Side-chain choices for a minibinder against a Frankiaceae DUF222 protein

The surface we are looking at is mostly helical: a hydrophobic stretch of leucine, alanine, valine and aromatic side chains, bordered by arginines. It belongs to a DUF222 domain-containing protein from Frankiaceae, and a three-helix minibinder of 77 residues covers it.

Here is the target: MQATTVAGVRGRPSAERLLGIYLNDHLAGSTAGLGLARRMARRHRALPVGPAVASIAEEIEADRAAFLALFDRLGITRRRYKVALGWLAELVARAKSNGRLVASSPLSSVVELEALRLGVEGKRLGWVTLATIARRDAELGLDPAEFDALVDRAARQADRLDHLRVQAIQEALGR

And here is the starting binder: MTEEERFLEEAIDTILRLLGDDLSNGAIDRKIEILRAIRAIIEENRDIVDDPEDRRIYEILLEAIDIVIERLRRARS

Here is the predicted structure of the unmutated complex.
């Protein structure tokens, strides 16, 4: 009789390895999202949306700090160079495709709020993943309530960004 | 070759690959405009991060951009 088990021992990545890949994929988005939020807050300081964007940027900064602390808590190595190269490639590709990075207009605010809103949804799903893992794997020592709270916070951020985007559309179009 | 040197080379290669090979003066001018816009974004991210390793990474990305801009200027006729 062969001693090999049927599943998982030979062919399945460990939960820790998969989590490391997953978190590092989200790290690039986390950094880019904070940068975008802060740039938008600075650029729109005098506009009606400015205070709301600044408030969201502060929340995103705190969320990113909690996210980074998780790498240390789990002993997961940040793959900083690979993440940074991916972000660089995205910036070049975006700038080539539509020129949005080199132009400023009222519609730039709409497009940037859209990008930030999509990034917040990715963050929300990241927190859902972590909450799910925390419930399933108590040995990781993660409190699922911590992540549930971050899910709710990201959902509220997304809702606020949806409203701000509509407001920015009205401003761009003179209504 | 140090890890930072490898990263710098990979960043330069990434930029050049995605910008493409057209070296007409108009294409060069457009590429420099793109790179300046990207440079401003990277500078802003560098200035807001606390982590010294993240800051160093952004500094290397800025160096890569400056190297490519200079190569494009030398290619301009």
């Amino acid at each position: 009789m062969q001693a090999t088990t049927v599943a998982g021992v030979r062919g399945r990545p460990s939960a820790e390895r998969l989590l490391g890949i997953y978190l590092n994929d989200h790290l690039a988005g986390s950094t880019a999202g904070l940068g975008l939020a802060r740039r938008m807050a600075r650029r729109h300081r005098a506009l009606p949306v400015g205070p709301a964007v600044a408030s969201i940027a502060e929340e995103i900064e705190a969320d990113r700090a909690a996210f980074l602390a998780l790498f240390d808590r789990l002993g997961i190595t940040r793959r900083r160079y690979k993440v940074a190269l991916g972000w660089l490639a995205e910036l070049v590709a975006r700038a080539k495709s539509n020129g949005r990075l080199v132009a400023s207009s009222p519609l730039s605010s709409v497009v940037e709020l859209e990008a930030l809103r999509l990034g917040v949804e990715g963050k929300r799903l990241g927190w859902v993943t972590l909450a799910t893992i925390a419930r399933r794997d108590a040995e990781l020592g993660l409190d699922p309530a911590e992540f549930d709270a971050l899910v709710d916070r990201a959902a509220r951020q997304a809702d606020r960004l949806d409203h701000l985007r509509v407001q920015a559309i009205q401003e761009a179009l003179g209504r | 070759m140090t890890e930072e040197e490898r990263f710098l080379e990979e960043a330069i290669d990434t930029i050049l690959r995605l910008l493409g090979d057209d070296l007409s003066n108009g294409a060069i001018d457009r590429k420099i405009e793109i790179l300046r816009a990207i440079r401003a974004i990277i500078e802003e991210n560098r200035d807001i991060v606390d982590d010294p390793e993240d800051r160093r990474i952004y500094e290397i990305l800025l160096e890569a951009i400056d190297i490519v801009i200079e190569r494009l200027r030398r290619a301009r006729s």

Every structure and binding effect described here is a computed prediction, and nothing has been measured.

The binder's first helix runs along the target from Y81 to K96. Its second covers target W87, L91 and V92 and reaches R38, R39 and R42, while its third meets target R80, Y81 and W87. Each variant makes one substitution in the current lead, the best binder so far, and is compared with it.

1. We begin with I48V, in the binder's second helix, where isoleucine rests against target R38. The modelled interaction stays about the same, so we keep the starting design. Valine, one carbon smaller, touches target L34 and R38 and makes a backbone hydrogen bond to R38, apparently for no net benefit.

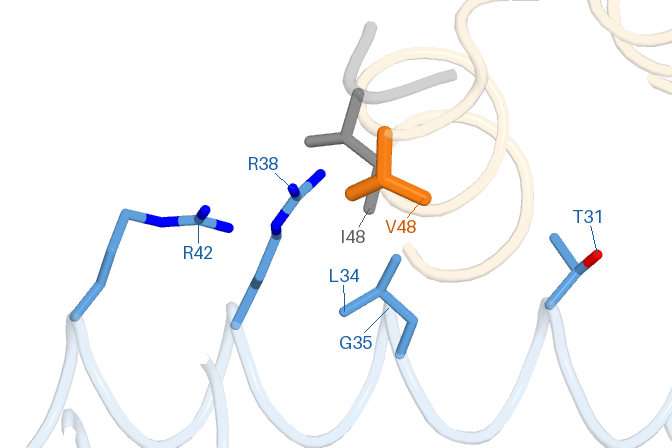
I48V is shown with target T31, L34, G35, R38 and R42, with the old side chain gray, the new one orange and the target's residues blue. Here and below, any dashes link polar atoms that lie close in one sampled model; some don't hold up in repeat predictions, and the text doesn't count them.

2. I57V shortens a third-helix isoleucine that lies against target R80 and Y81. The modelled interaction gets stronger, and this becomes the current lead. Valine keeps both neighbours, while binder L61 gains contact with target L88 and binder D51 loses its salt bridge to target R78. The smaller side chain may let the helix settle more comfortably.

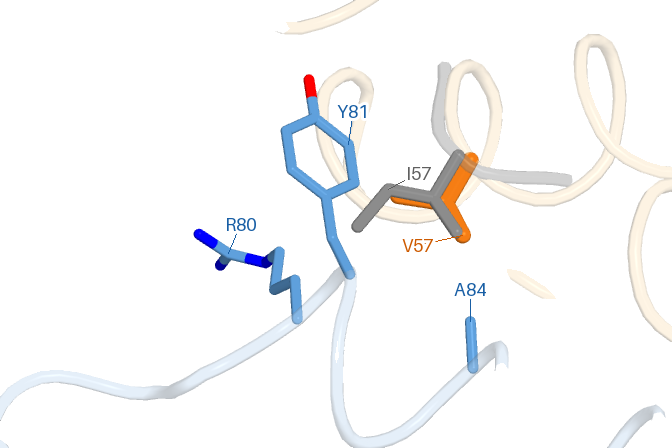
I57V is shown beside target R80, Y81 and A84.

3. With I48L we return to the isoleucine that touches target R38 and hydrogen-bonds to it through the backbone. The modelled interaction gets weaker, and isoleucine stays. Leucine preserves those contacts and adds target G35, so lost contacts are no explanation. Perhaps branching farther from the backbone fits this spot less well.

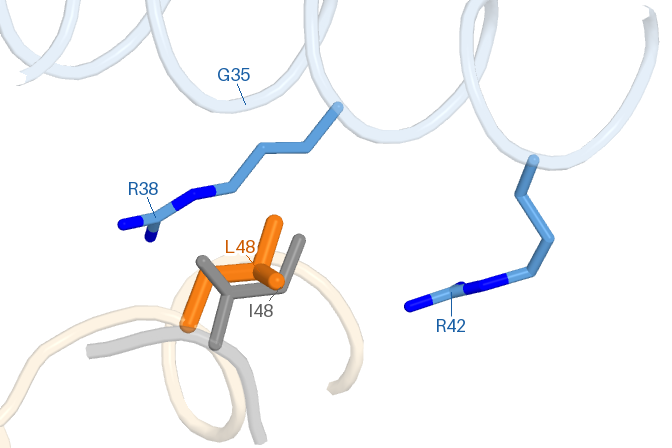
I48L appears with target G35, R38 and R42.

4. I38V trims a second-helix side chain nestled among target L91, V92 and A95. Predicted binding hardly moves, and the lead stands. Valine holds L91 and V92 but lets go of A95. Binder L19 also loses target V92, while binder I42 picks up target L91, which may compensate.

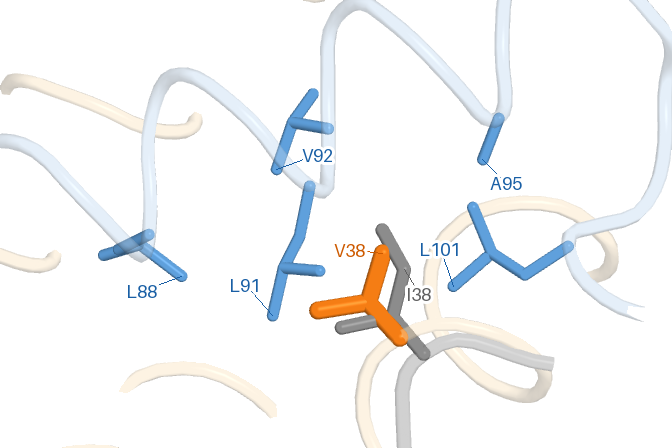
I38V sits among target L88, L91, V92, A95 and L101.

5. In the first helix, F7Y adds a hydroxyl to the ring lying on target Y81, A84 and L85. The modelled interaction is essentially unchanged, so phenylalanine remains. Tyrosine has the same partners, although binder L61 loses target L88. The hydroxyl seems to offer little here.

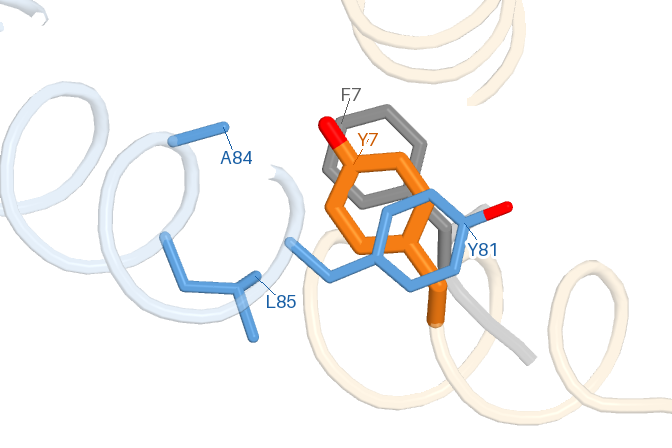
F7Y faces target Y81, A84 and L85.

6. E44K reverses the charge of a second-helix glutamate that leans on target R39 and forms salt bridges with R39 and R42. The modelled interaction gets much weaker, and the substitution is dropped. Lysine only grazes R39, and both bridges disappear. Elsewhere, binder D51 regains its bridge to target R78 and binder I34 loses target A95. The likely cost is replacing attraction with repulsion beside the arginines.

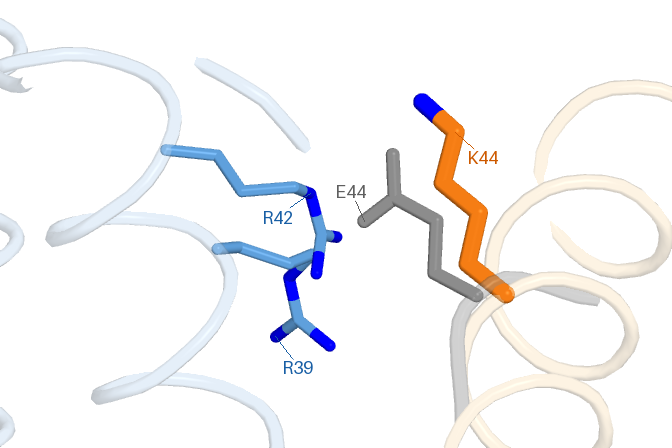
E44K is drawn with target R39 and R42.

7. I41L moves the branch point of a second-helix side chain touching target W87 and L91. Here the modelled interaction gets stronger, giving a lead that carries I41L/I57V. Leucine trades those neighbours for L101, in a target loop. Binder I38 also reaches L101 while leaving target A95, and binder L61 loses target W87 and L88. Leucine's shape may suit this edge of the hydrophobic patch, though the contacts alone do not explain the gain.

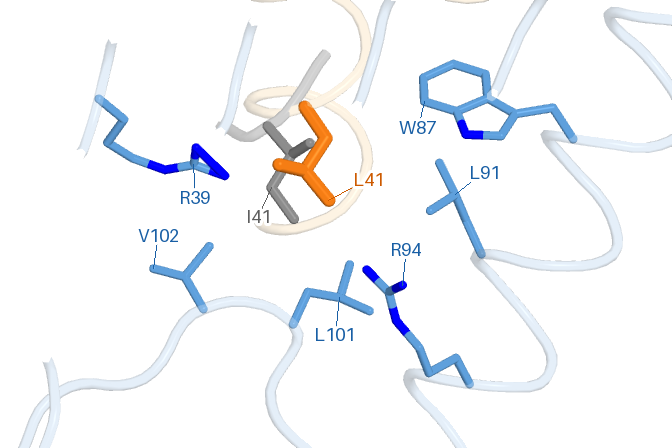
I41L is surrounded by target residues including W87, L91 and L101.

8. V57I restores the original residue where valine now meets target R80 and Y81. The result is a weaker modelled interaction, so valine is retained. Isoleucine touches only Y81. Binder D54 stops packing against target R80, L41 loses target L101, and I48 exchanges target T31 for R38. Together with variant 2, this suggests that one extra carbon here disturbs how the binder sits.

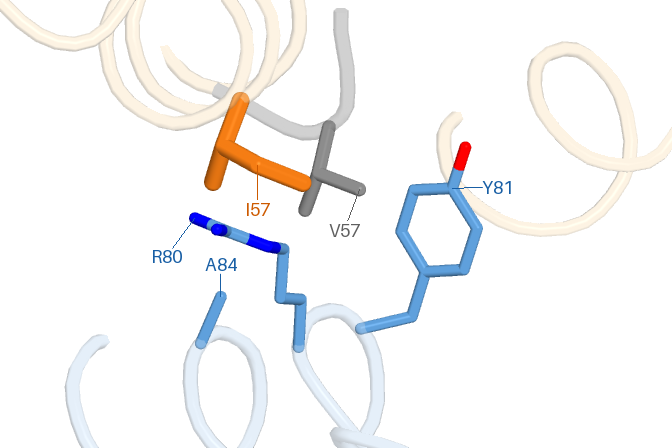
V57I lies next to target R80, Y81 and A84.

9. E33R reverses a charge in the second helix, at a glutamate that just brushes target R100. We see no real change in predicted binding, and the lead is kept. Arginine finds no lasting partner on the target, so this position is probably too peripheral for its charge to matter much.

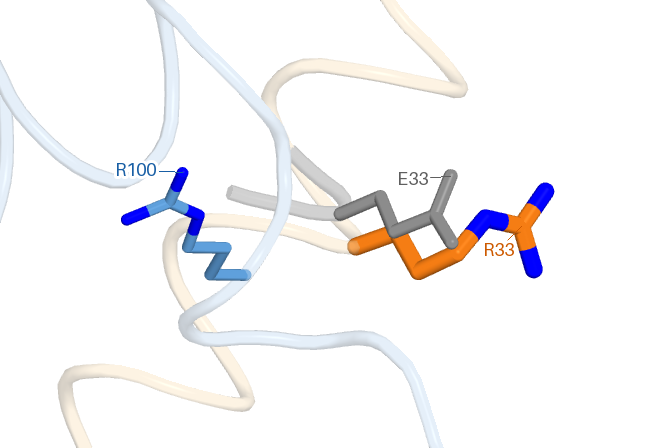
E33R is shown near target R100.

10. F7M puts a flexible chain in place of the ring on target Y81, A84 and L85. The modelled interaction holds about level, and methionine is not adopted. It keeps only Y81, adding a backbone hydrogen bond to it. Binder T14 shifts from target A89 to L85, E3 loses target Y81, and L18 loses its hydrogen bond to target K96. New contacts from binder L41 and I42 to target L91 and L88, respectively, may balance the losses.

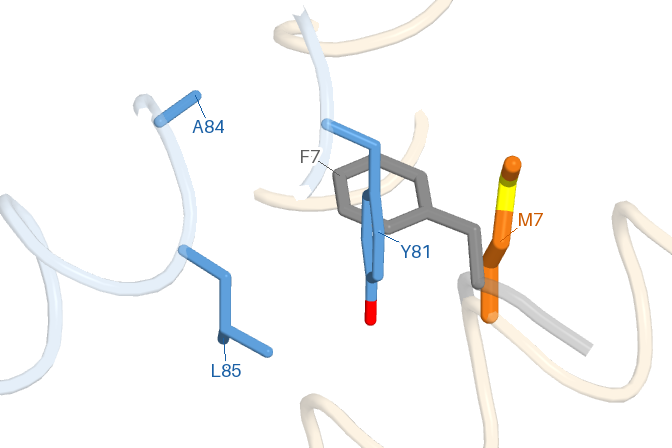
F7M appears against target Y81, A84 and L85.

11. Now I48V is made in the I41L/I57V lead, where the isoleucine contacts target T31 and L34. The modelled interaction gets stronger, and valine joins the current lead. It keeps both partners, while binder L41 gains target L91 and binder L61 gains target W87. Recall that this substitution was neutral in variant 1. The intervening changes seem to have placed position 48 where a smaller residue helps other parts of the interface close up.

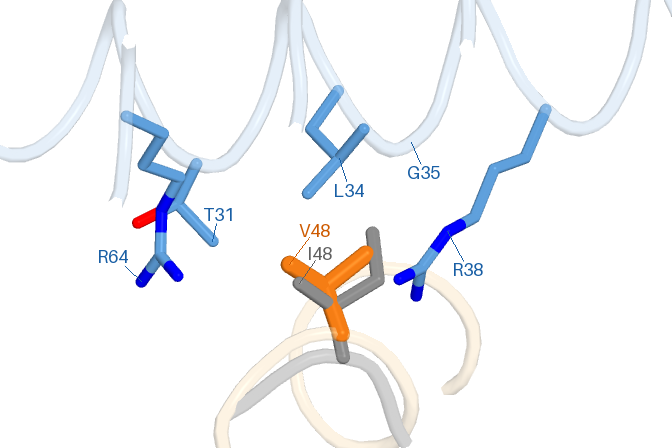
I48V is seen with target T31, L34, G35, R38 and R64.

12. Next door, V49Y enlarges a binder loop residue that only skims target T31 and R64. The modelled interaction becomes far weaker, and valine stays. Tyrosine presses on T31 and hydrogen-bonds to its backbone, but binder N45 and V48 lose T31, and E44 loses target G35. Although N45 and V48 gain hydrogen bonds to target R39 and R38, the ring probably wedges its neighbours out of place.

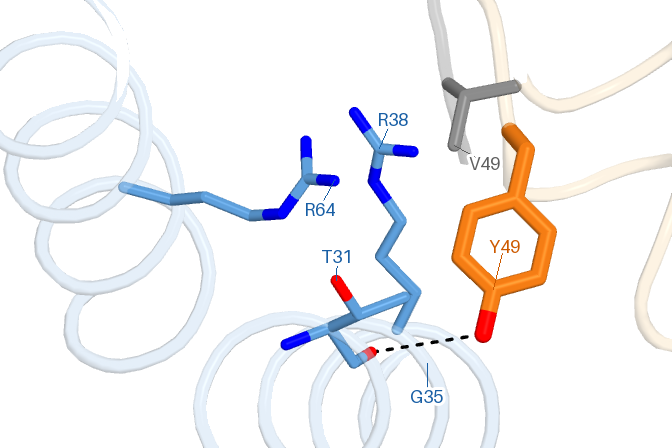
V49Y is drawn beside target T31, G35, R38 and R64.

13. I38W brings the largest side chain to a position resting on target L91 and V92. This makes the modelled interaction much weaker, so it is set aside. Tryptophan touches target L88 and V92 instead, and binder F7, T14 and L19 lose target A84, A89 and V92, respectively. Since valine was tolerated here, the likely trouble is bulk that lifts the first helix.

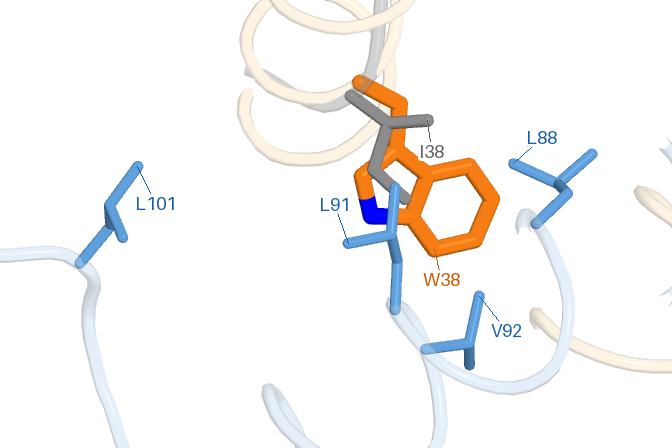
I38W is shown among target L88, L91, V92 and L101.

14. Near the binder's amino terminus, E3K replaces a glutamate lying against target Y81. Predicted binding is much as before, and we stay with glutamate. Lysine touches the same ring, which suggests that this contact depends on the side chain's carbons more than its charge.

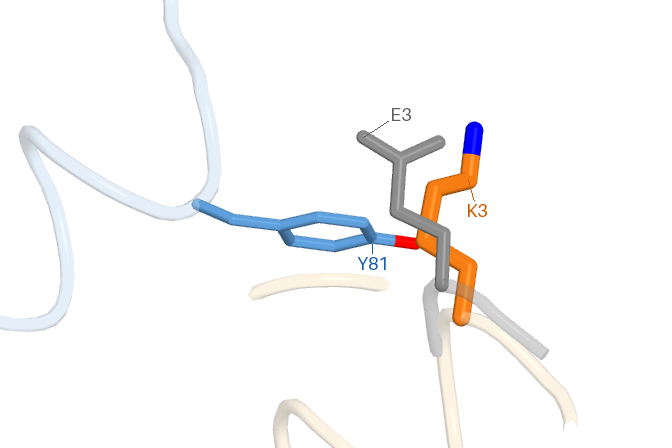
E3K sits beside target Y81.

15. L41F puts an aromatic ring where leucine contacts target L91. The modelled interaction weakens sharply, and leucine is kept. Phenylalanine reaches target A32, W87 and L91. Binder I38 and I42 gain target A95 and L91, and N45 hydrogen-bonds to the backbone of target A32. These added contacts do not explain the result, although the rigid ring may crowd the site.

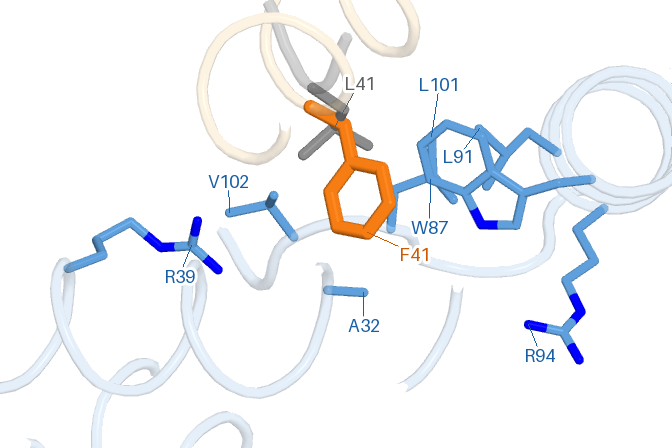
L41F appears with target residues including A32, W87, L91 and L101.

16. E4K changes a first-helix glutamate that scarcely reaches target Y81. There is little difference in the modelled interaction, so the lead carries on. Lysine is just as marginal a neighbour, which probably explains the tolerance. Binder E53 loses its salt bridge to target R80 at no evident cost.

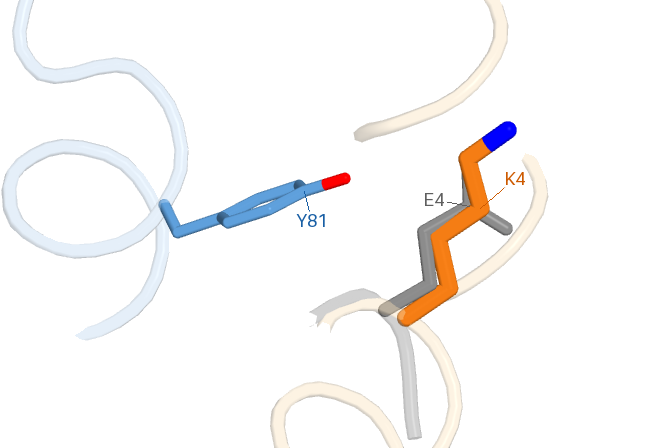
E4K is pictured near target Y81.

17. E44N places a shorter, neutral amide where glutamate touches target G35 and forms a salt bridge with R39. The modelled interaction gets weaker, and glutamate remains. Asparagine hydrogen-bonds to R39 but gives up the bridge and the G35 contact. With lysine having fared far worse than glutamate earlier, this points to a preference for negative charge.

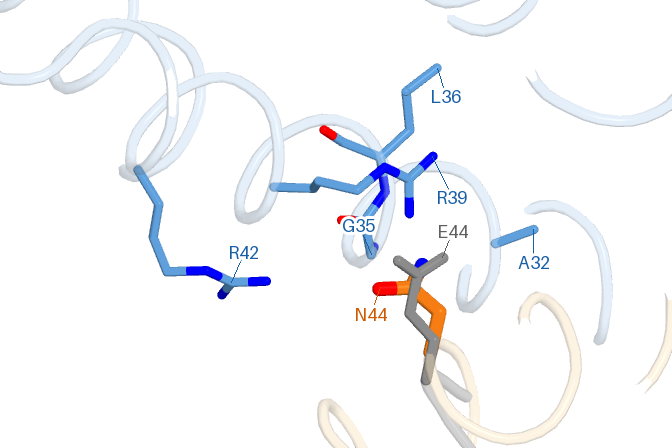
E44N is shown with target A32, G35, L36, R39 and R42.

The best design overall is variant 11, which carries I41L/I48V/I57V. Its modelled interaction is far stronger than that of the starting binder, and its interface is predicted with confidence.

Here is its sequence: MTEEERFLEEAIDTILRLLGDDLSNGAIDRKIEILRAIRALIEENRDVVDDPEDRRVYEILLEAIDIVIERLRRARS

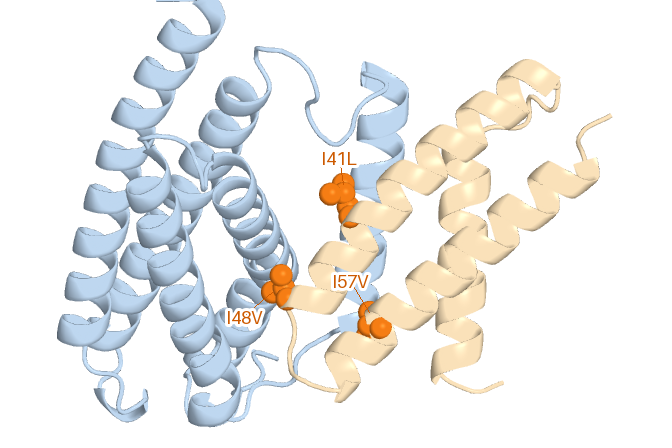
The whole final complex shows the target in pale blue and the binder in pale orange, with the side chains of I41L/I48V/I57V as orange spheres.

So what does this target want from a binder? The predictions favor a hydrophobic face with acidic residues at its borders. In the final model, binder F7, T14, I15, L18 and L19 follow the target helix from Y81 to V92, I38 and L41 cover target L91, and I42, Y58 and L61 gather around target W87. Binder D51, E53 and D54 pair with target R80, and D54 also with R78. Many of these positions are never varied, so their roles rest on the modelled contacts alone.

Where we have comparisons, the predictions favor modest aliphatic side chains on the binder: isoleucine or valine at 38, leucine at 41, valine at 57 and, once those last two are in place, valine at 48. They also favor glutamate at 44, facing target R39. Binder position 7 accepts phenylalanine, tyrosine or methionine, and positions 3, 4 and 33 each tolerate a charge reversal.

The predictions argue against large aromatic rings at binder positions 38, 41 and 49, leucine at 48, isoleucine at 57, and loss of the negative charge at 44, above all its reversal. On this surface, they appear to reward a side chain's fit more than the number of neighbours it touches.